The target is NAD kinase (nadK) from Syntrophomonas wolfei subsp. wolfei.

Target sequence: MKIILVNNRFKENTEKKAQEIAGQLSALNVEVIIDNGLDEPYAGTVDFIMVLGGDGTMLRAARRYGQRAIPVLGVNMGTVGFLSNIEINELAEYLPLILREEYSLEARMMLEVAVFQQQSLLTRVFCLNELLLRSNSPRMLSFALEISGQKLEPYRGDGLIVSTTTGSTAYSLSAGGPIADPQLDAFIVTPVASHIINKRPLVVSPEREISLHLLEEREAIIGIDGQIKMDFGAENRVLIKRAPHPLLMVNLKAKPFFTSIDRSLQRQ

Starting antibody Fv, numbered sequentially along each chain (H: heavy, L: light; target residues take no prefix): VH: QVQLVESGGGVVQPGRSLRLSCTASGFTFSSYGVHWVRQAPGKGLEWVAAISYEGSNKYYAESVKGRFTISRDNSKNILFLQMDSLRLEDTAVYYCAKDRIYYAGSFYGMDVWGQGTLVTFSS VL: DIQMTQSPSSVSASVGDRVTITCRASQGIKSWLAWYQQKPGKAPKLLIYAASSLQSGVPSRFSGSGSGSDFTLTISSLQPEDFATYYCQQDNYFPLTFGGGTKVEHK

In silico complex, binder last:
């Protein structure tokens, strides 16, 4: 059995713990590949991915490995998020189940994002939460949104978020988008500081193709999962589709989504 | 340089057919939607038809629907307009025009035009 | 079909004049309106797209405004090269439709 162990090298506690867990797994004849973010993603065949850390580390793992149909387990290291399934102090309890493959999988939709410069593909990335288009200057953007080849009223404002349902509790929520059940497949299109009164968030079928381009020359940025940033200008376009494969999240411990939201909302 | 050149216009008899061509150069033809627009002598502009960049979506003015067929050959950088069952009211200069946005599912303005080809009828 | 009504049909003006041309759609077309300039014997030239966005290379004396059904092209100070016919076109609904044109001619 071969496992990728994903951690964040900038958090000292996660690096030490990753080495400890790798040692425990090796003692059980499990081959361990550590991905701390410094090297290229491991390209070989693996059976399982264990993510040590919070939602940010899970987002990186999803971008690196989510299209490979490998089970991914989120292990919380202190700060509770939406993407972890078990706590680090519970890992020893659940490890036998992991090794016997006695767990269920929950599919989470991902975005496929293609960015063009003129007619050339500049990059293609996959993301779990959202694409953000935003202004990179004091001036607002004017941009066009197409959904399945149909253009909407031009947008004017600070930007736009195209989110998965998993991403509905991230930046989309802060921008006024709805909380969505992560078991649903959908795009959530949320304006950022729109100057157009009737620009509401949209919930869109995952079968749709979404595209964006600027209507006027402006300094803008595309953000992916809040972790990748690239310049965006009048010569660029973005095409967004549902990714070919969902992230396969491991479910060892029941974590009721709606109960978690209630507690978060009540502490406000 | 970006250029569109129409051809195939001429004098025809009513009820006959004619095929117009538009040859593109200086840009990636297969990335852009393209249009046919006509203008009768001394009259205004009339949009006739458009075709998506990959050729899968075709749109027509009501006055030509069922009689005209727009098509494209992306390998040869040529736009076509097949005009069947021609009528006297089809007398016009026919322009081809490039849409401004690449890989678009819609149309955003015609930024480059050809010089047109004239279609008229013999008496 | 969306009817595009331009007014006036012609304008007699002098160099330096402010010229205003209006375009009304028979139903709402959002801000998806373009303005074209055409000189005799020449192909049209795109001036404005998306109601108010200026095409590259077009002088800043041209401006567009409006949304919904009512749109305006303004030439702030007419120049000799601006004597031409101007067309609006909606590109929100198929079929795409032009206005009837406005001829700007020397007084």
């Amino acid at each position: 059995m071969k496992i990728i162990l994903v951690n964040n090298r900038f958090k000292e506690n996660t690096e030490k713990k990753a080495q400890e867990i790798a040692g425990q797994l090796s003692a059980l004849n499990v081959e361990v590949i550590i991905d701390n973010g410094l090297d290229e993603p491991y390209a070989g065949t693996v059976d399982f991915i264990m993510v040590l850390g919070g939602d940010g580390t899970m987002l990186r793992a999803a971008r690196r490995y989510g299209q490979r149909a490998i089970p991914v387990l989120g292990v919380n290291m202190g700060t509770v998020g939406f993407l972890s399934n078990i706590e680090i102090n519970e890992l020893a309890e659940y490890l036998p189940l992991i090794l016997r493959e006695e767990y269920s999988l929950e599919a989470r939709m991902m975005l496929e994002v293609a960015v063009f410069q003129q007619q050339s593909l500049l990059t293609r990335v996959f993301c779990l939460n959202e694409l953000l288009l935003r202004s990179n200057s004091p001036r607002m953007l004017s941009f066009a949104l197409e959904i399945s080849g149909q253009k909407l009223e031009p947008y004017r404002g600070d930007g736009l978020i195209v989110s998965t349902t998993t991403g509905s509790t991230a930046y989309s929520l802060s921008a006024g988008g709805p909380i969505a059940d992560p078991q649903l497949d959908a795009f959530i299109v949320t304006p950022v500081a729109s100057h157009i009164i009737n620009k509401r968030p949209l919930v869109v079928s995952p079968e749709r193709e979404i595209s964006l381009h600027l209507l006027e020359e402006r300094e803008a940025i595309i953000g992916i999962d809040g972790q990748i940033k690239m310049d965006f200008g009048a010569e660029n376009r973005v095409l967004i589709k549902r990714a070919p494969h969902p992230l396969l999240m491991v479910n060892l411990k029941a974590k009721p989504f709606f109960t978690s939201i209630d507690r978060s909302l009540q502490r406000q | 340089q970006v250029q569109l050149v129409e051809s195939g216009g001429g004098v025809v008899q009513p009820g006959r057919s004619l095929r117009l061509s538009c040859t593109a150069s200086g840009f990636t033809f297969s990335s852009y939607g393209v249009h046919w627009v006509r203008q009768a002598p001394g009259k205004g502009l009339e949009w006739v038809a458009a075709i998506s960049y990959e050729g899968s979506n075709k749109y027509y003015a009501e006055s030509v629907k069922g009689r005209f067929t727009i098509s494209r050959d992306n390998s040869k950088n040529i736009l076509f307009l097949q005009m069947d069952s021609l009528r006297l009211e089809d007398t016009a200069v026919y322009y081809c025009a490039k849409d401004r946005i690449y890989y678009a599912g819609s149309f955003y303005g015609m930024d480059v035009w050809g010089q047109g080809t004239l279609v008229t009828f013999s008496s | 079909d969306i009817q595009m009504t331009q007014s006036p049909s012609s304008v007699s003006a002098s160099v330096g004049d402010r010229v205003t041309i209006t375009c009304r759609a028979s139903q709402g077309i959002k801000s998806w309106l373009a303005w074209y300039q055409q000189k005799p014997g020449k192909a049209p030239k795109l001036l404005i797209y998306a109601a108010s966005s200026l095409q590259s290379g077009v002088p800043s004396r041209f401006s567009g405004s409006g949304s919904g059904s009512d749109f305006t092209l303004t030439i702030s100070s007419l120049q000799p090269e601006d004597f031409a016919t101007y067309y609006c076109q909606q590109d929100n609904y198929f079929p795409l439709t032009f206005g009837g044109g406005t001829k700007v001619e020397h007084k």

Every structure and binding effect here is computed, not measured.

## Mutant 1: Five heavy-chain positions

For predicted binding, combining H:Ser31Ile, H:Ile101Gln, H:Tyr102Ser, H:Gly105Tyr and H:Phe107Gly is very harmful. In the starting design, H:Tyr102 rests against Phe116, Gln118, Gln119 and Arg237 and makes several hydrogen bonds, while the backbones of H:Gly105 and H:Phe107 bond to Glu146 and Lys151, respectively.

The mutant cannot be placed reliably on the target. Losing that tyrosine is a plausible cause, though no replacement is tested alone. The starting design remains our template, the best so far.

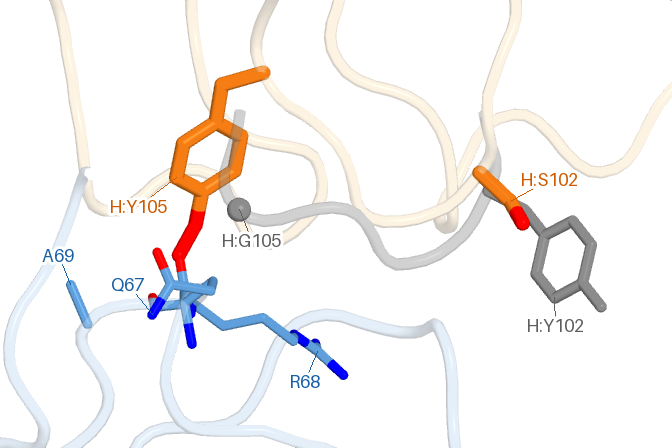
H:Tyr102Ser and H:Gly105Tyr near Gln67, Arg68 and Ala69, with the old binder overlaid on the new pose, old side chains gray, new ones orange and target residues blue. These views use one predicted model apiece and draw its polar contacts as dashes; the text goes by what most predictions agree on, which may be fewer bonds.

## Mutant 2: Both CDR3 loops

With H:Ala104Ser, H:Gly105Lys, H:Ser106Ala, H:Tyr108Phe and L:Phe94Arg, this mutant is predicted to bind more strongly than the template. H:Ser104 adds a hydrogen bond to Glu146, H:Lys105 keeps its backbone bond there, and L:Arg94 reaches the Gly149 backbone, which phenylalanine did not.

H:Ala106 and H:Phe108 give up bonds to Glu146 but stay against Lys151, and the alanine also meets Gly149. The gains may outweigh these losses. All five replacements carry forward.

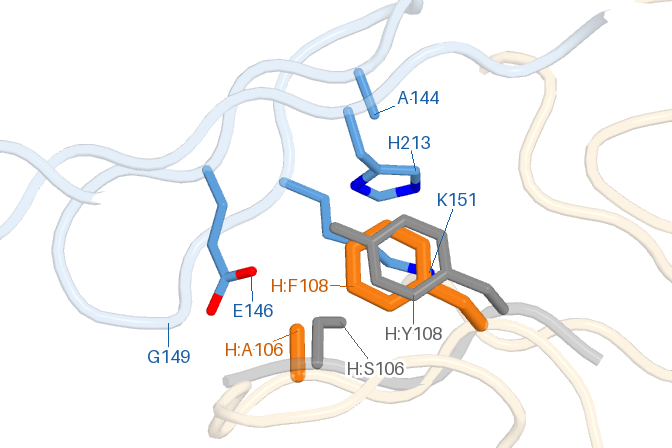
H:Tyr108Phe and H:Ser106Ala beside Glu146, Gly149, Lys151 and His213.

## Mutant 3: Three loops

H:Thr28Tyr, H:Ile101Gln and L:Lys30Arg: modelled binding deteriorates versus the template. H:Tyr28 gains contact with Gln119, and L:Arg30 preserves the bond to the Lys151 backbone. H:Gln101 bonds to His213 but abandons isoleucine's packing against Arg237.

Next door, H:Tyr102 loses its Phe116 contact and a bond to Arg237, while H:Tyr32 stops packing against Gln119. Perhaps a polar residue at H:101 unsettles this patch. The template stays.

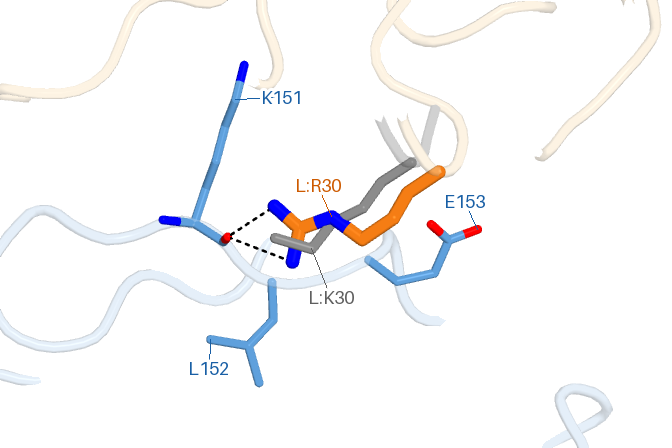
L:Lys30Arg beside Lys151, Leu152 and Glu153.

## Mutant 4: Two rings and an acid

The H:Phe108Tyr, L:Ser53His and L:Asn92Glu mutant shows essentially unchanged predicted binding. The restored tyrosine hydroxyl bonds to Glu146. L:His53 trades serine's bond to the Leu215 backbone for one to Ser142, and leans on Leu215 and Glu216.

However, L:Glu92 only grazes Lys151, as asparagine did, and H:Lys105 loses its backbone bond to Glu146, possibly offsetting the gains. Nothing is kept.

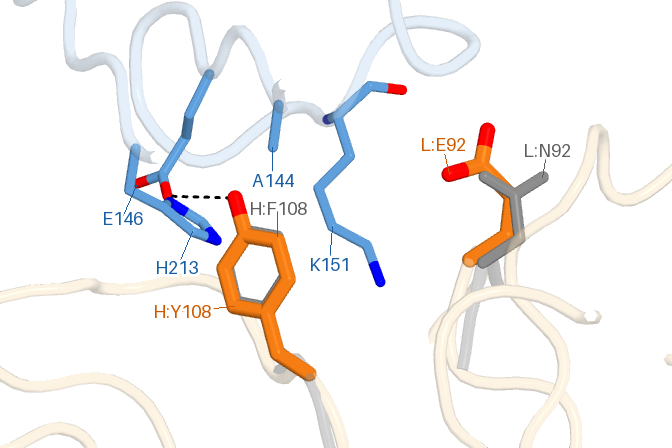
H:Phe108Tyr and L:Asn92Glu with Glu146, Lys151 and His213.

## Mutant 5: Two rings and a leucine

Here's my read on H:Phe108Tyr, L:Ser53His and L:Gln89Leu: a gain in predicted affinity. Both rings make the same new contacts as in mutant 4, but now H:Lys105 keeps its bond.

Neither residue at L:89 holds on to the target, so the rings are the likelier contributors, with L:Glu92 perhaps masking them earlier. This becomes the template.

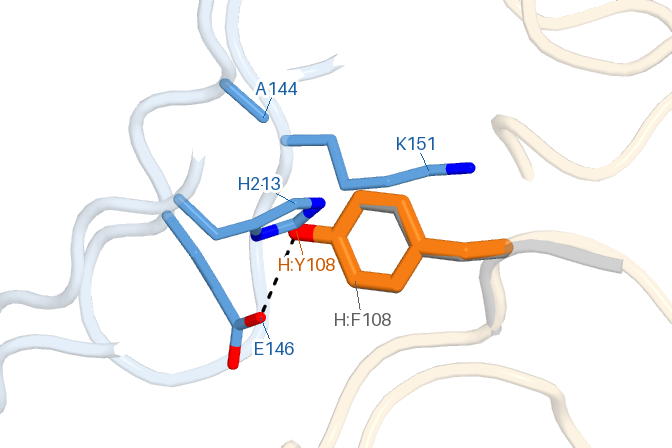
H:Phe108Tyr among Ala144, Glu146, Lys151 and His213.

## Mutant 6: A threonine in CDR-H1

For computed binding, H:Tyr32Thr makes little difference. Threonine loses the ring's packing and hydrogen bond with Gln119, and H:Tyr102 sheds some contacts too. New bonds from H:Thr28 to Gln119 may compensate. The template keeps its tyrosine.

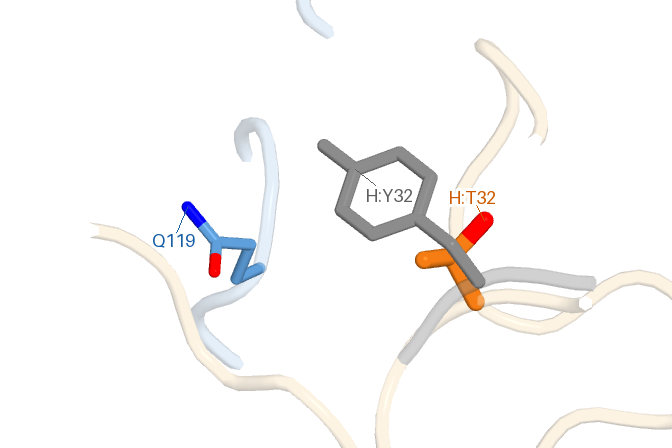
H:Tyr32Thr near Gln119.

## Mutant 7: Removing a charge

Carrying H:Arg100Thr and L:Leu89Gln, this mutant is expected to bind about as well as the template. Neither position steadily engages the target before or after, which suggests L:Leu89 is dispensable. The template stands.

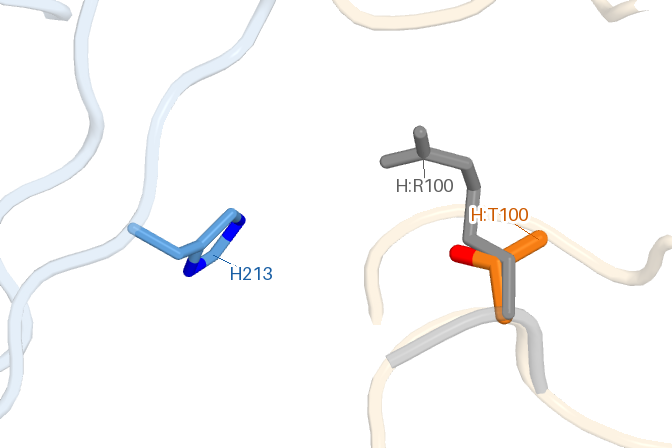
H:Arg100Thr near His213.

## Mutant 8: A proline in CDR-H3

H:Ser104Pro with L:Leu89Gln: predicted binding probably deteriorates. Proline has neither a hydroxyl nor a backbone NH to donate, and serine's hydrogen bond to Glu146 disappears. L:Lys30 also loses its bond to the Lys151 backbone.

Since mutant 7 tolerates L:Leu89Gln, proline is the likelier culprit. Neither replacement is adopted.

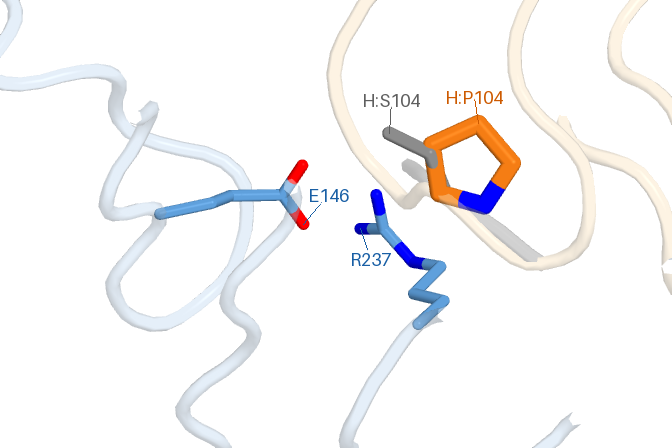
H:Ser104Pro near Glu146 and Arg237.

## Mutant 9: Two light-chain positions

The L:Ile29Val and L:Leu89Gln mutant shows much the same modelled binding. Old and new side chains alike lack lasting target contacts, which may explain why. We keep the template.

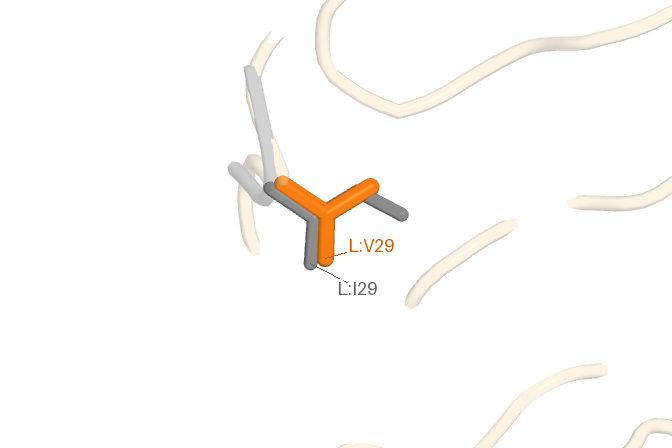
L:Ile29Val, with no target residue close enough to draw.

## Mutant 10: Smaller side chains

My read on H:Tyr32Phe, H:Ile101Val and L:Tyr93Asn: a slight gain in predicted affinity. H:Phe32 still lies against Gln119, minus the hydrogen bond, and H:Val101 preserves the packing against His213 and Arg237. L:93 has no stable target contact either way, while H:Thr28 loses its packing with Gln119.

These contacts don't explain the gain. All three replacements enter the template.

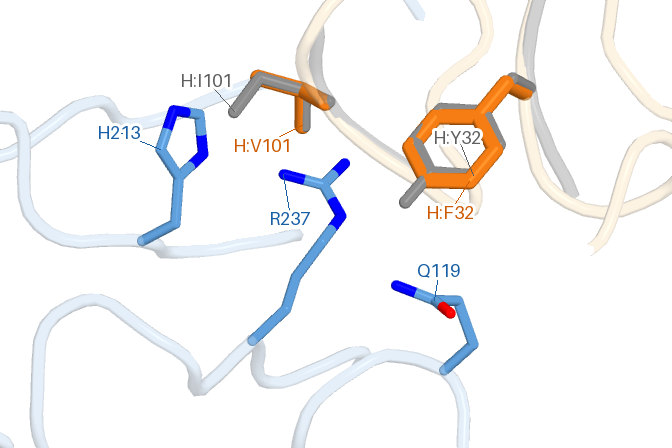
H:Ile101Val and H:Tyr32Phe with Gln119, His213 and Arg237.

## Mutant 11: A ring and two amides

For predicted binding, the trio H:Gly33Asn, L:His53Phe and L:Leu89Gln is inconsequential. Phenylalanine cannot make histidine's bond to Ser142, but it covers Ser142, Leu215 and Glu216, so packing may suffice.

The other two positions form no steady target contacts. H:Tyr102, H:Ala106 and L:Arg94 each lose one interaction without evident cost. The template is retained.

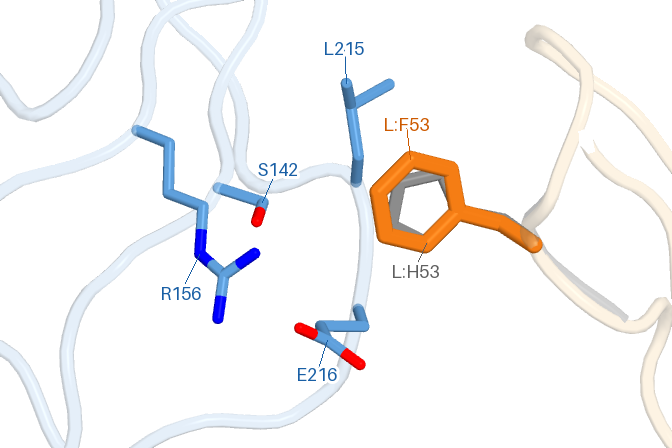
L:His53Phe among Ser142, Arg156, Leu215 and Glu216.

## Mutant 12: Revisiting isoleucine

Versus the template, the H:Val101Ile and L:Ala34Asn mutant is predicted to be a comparable binder. Isoleucine meets His213 and Arg237 just as valine does, suggesting either branched side chain fits. L:34 stays out of steady contact, though L:Tyr49 and L:Ala50 stop packing against Leu215. Neither replacement carries forward.

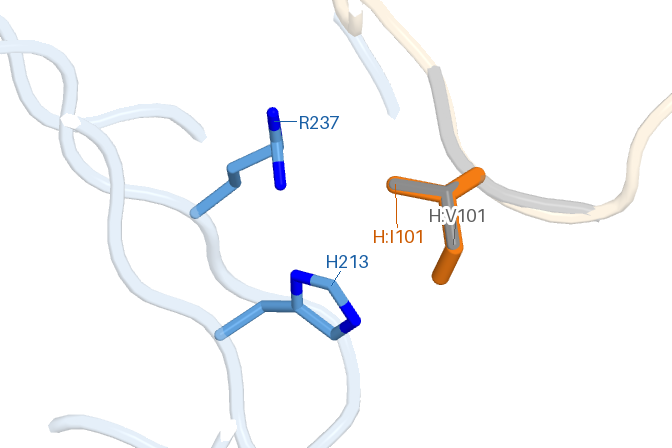
H:Val101Ile beside His213 and Arg237.

## Mutant 13: A glutamine in CDR-L1

L:Trp32Gln: computed binding deteriorates sharply. Tryptophan spans Ala144, Lys151, Pro154 and Leu215 while hydrogen bonding to the Leu152 backbone. With glutamine, no dependable binding pose emerges.

Glutamine can donate a hydrogen bond too, but presumably cannot replace a broad ring against this largely nonpolar surface. Here a single replacement accounts for the drop, and the tryptophan stays.

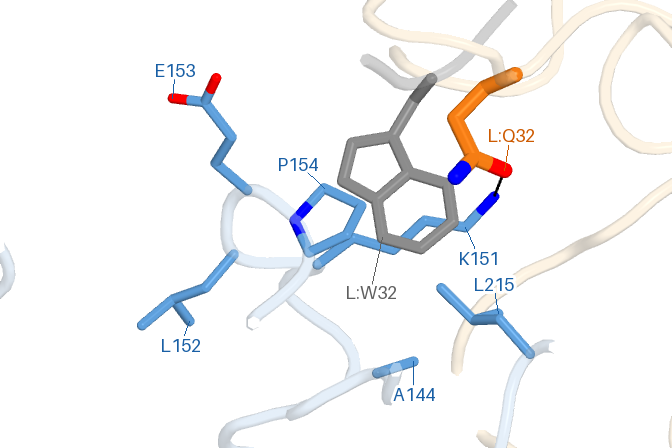
L:Trp32Gln with Ala144, Lys151, Leu152, Pro154 and Leu215.

## Mutant 14: Both CDR2 loops

The H:Ser52Thr and L:His53Phe mutant shows no real change in predicted binding. Neither residue at H:52 engages the target consistently. As in mutant 11, L:Phe53 swaps the Ser142 bond for packing, and H:Tyr102 loses its bond to the Phe116 backbone. Either ring appears to serve at L:53, and the template holds.

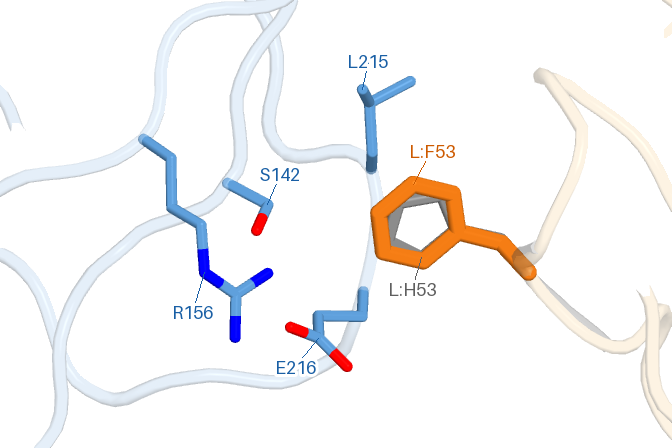
L:His53Phe near Ser142, Arg156, Leu215 and Glu216.

## What this target wants

Mutant 10 is the best overall, with far better predicted binding than the start. It carries H:Tyr32Phe, H:Ile101Val, H:Ala104Ser, H:Gly105Lys, H:Ser106Ala, L:Ser53His, L:Gln89Leu, L:Tyr93Asn and L:Phe94Arg.

Final sequence: VH: QVQLVESGGGVVQPGRSLRLSCTASGFTFSSFGVHWVRQAPGKGLEWVAAISYEGSNKYYAESVKGRFTISRDNSKNILFLQMDSLRLEDTAVYYCAKDRVYYSKAFYGMDVWGQGTLVTFSS VL: DIQMTQSPSSVSASVGDRVTITCRASQGIKSWLAWYQQKPGKAPKLLIYAASHLQSGVPSRFSGSGSGSDFTLTISSLQPEDFATYYCLQDNNRPLTFGGGTKVEHK

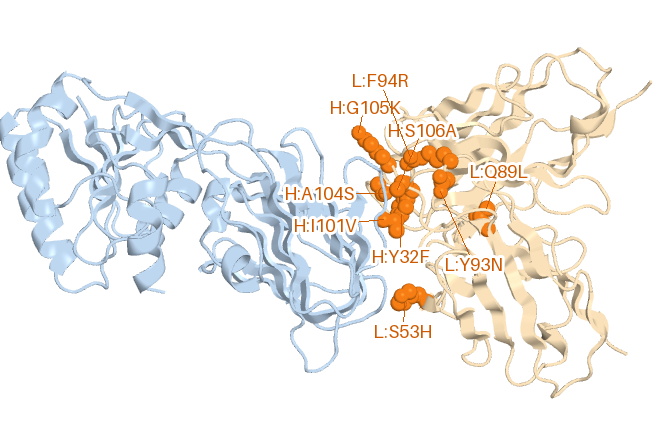
The final complex, with the target pale blue, the binder pale orange and side chains that differ from the start as orange spheres.

The predictions favor two aromatic anchors: L:Trp32 against the Pro154 and Leu215 patch and, on less direct evidence, H:Tyr102 against Phe116 and Arg237. They also favor hydrogen bond donors around Glu146, supplied by H:Ser104, H:Tyr108 and the H:105 backbone. The salt bridge from L:Asp91 to Lys151 appears in both the starting and final designs.

Judging from combined replacements, the preferred supports are valine or isoleucine at H:101, a ring at L:53 and possibly arginine at L:94. Avoid shrinking the anchors, and be wary of glutamine at H:101 or proline at H:104.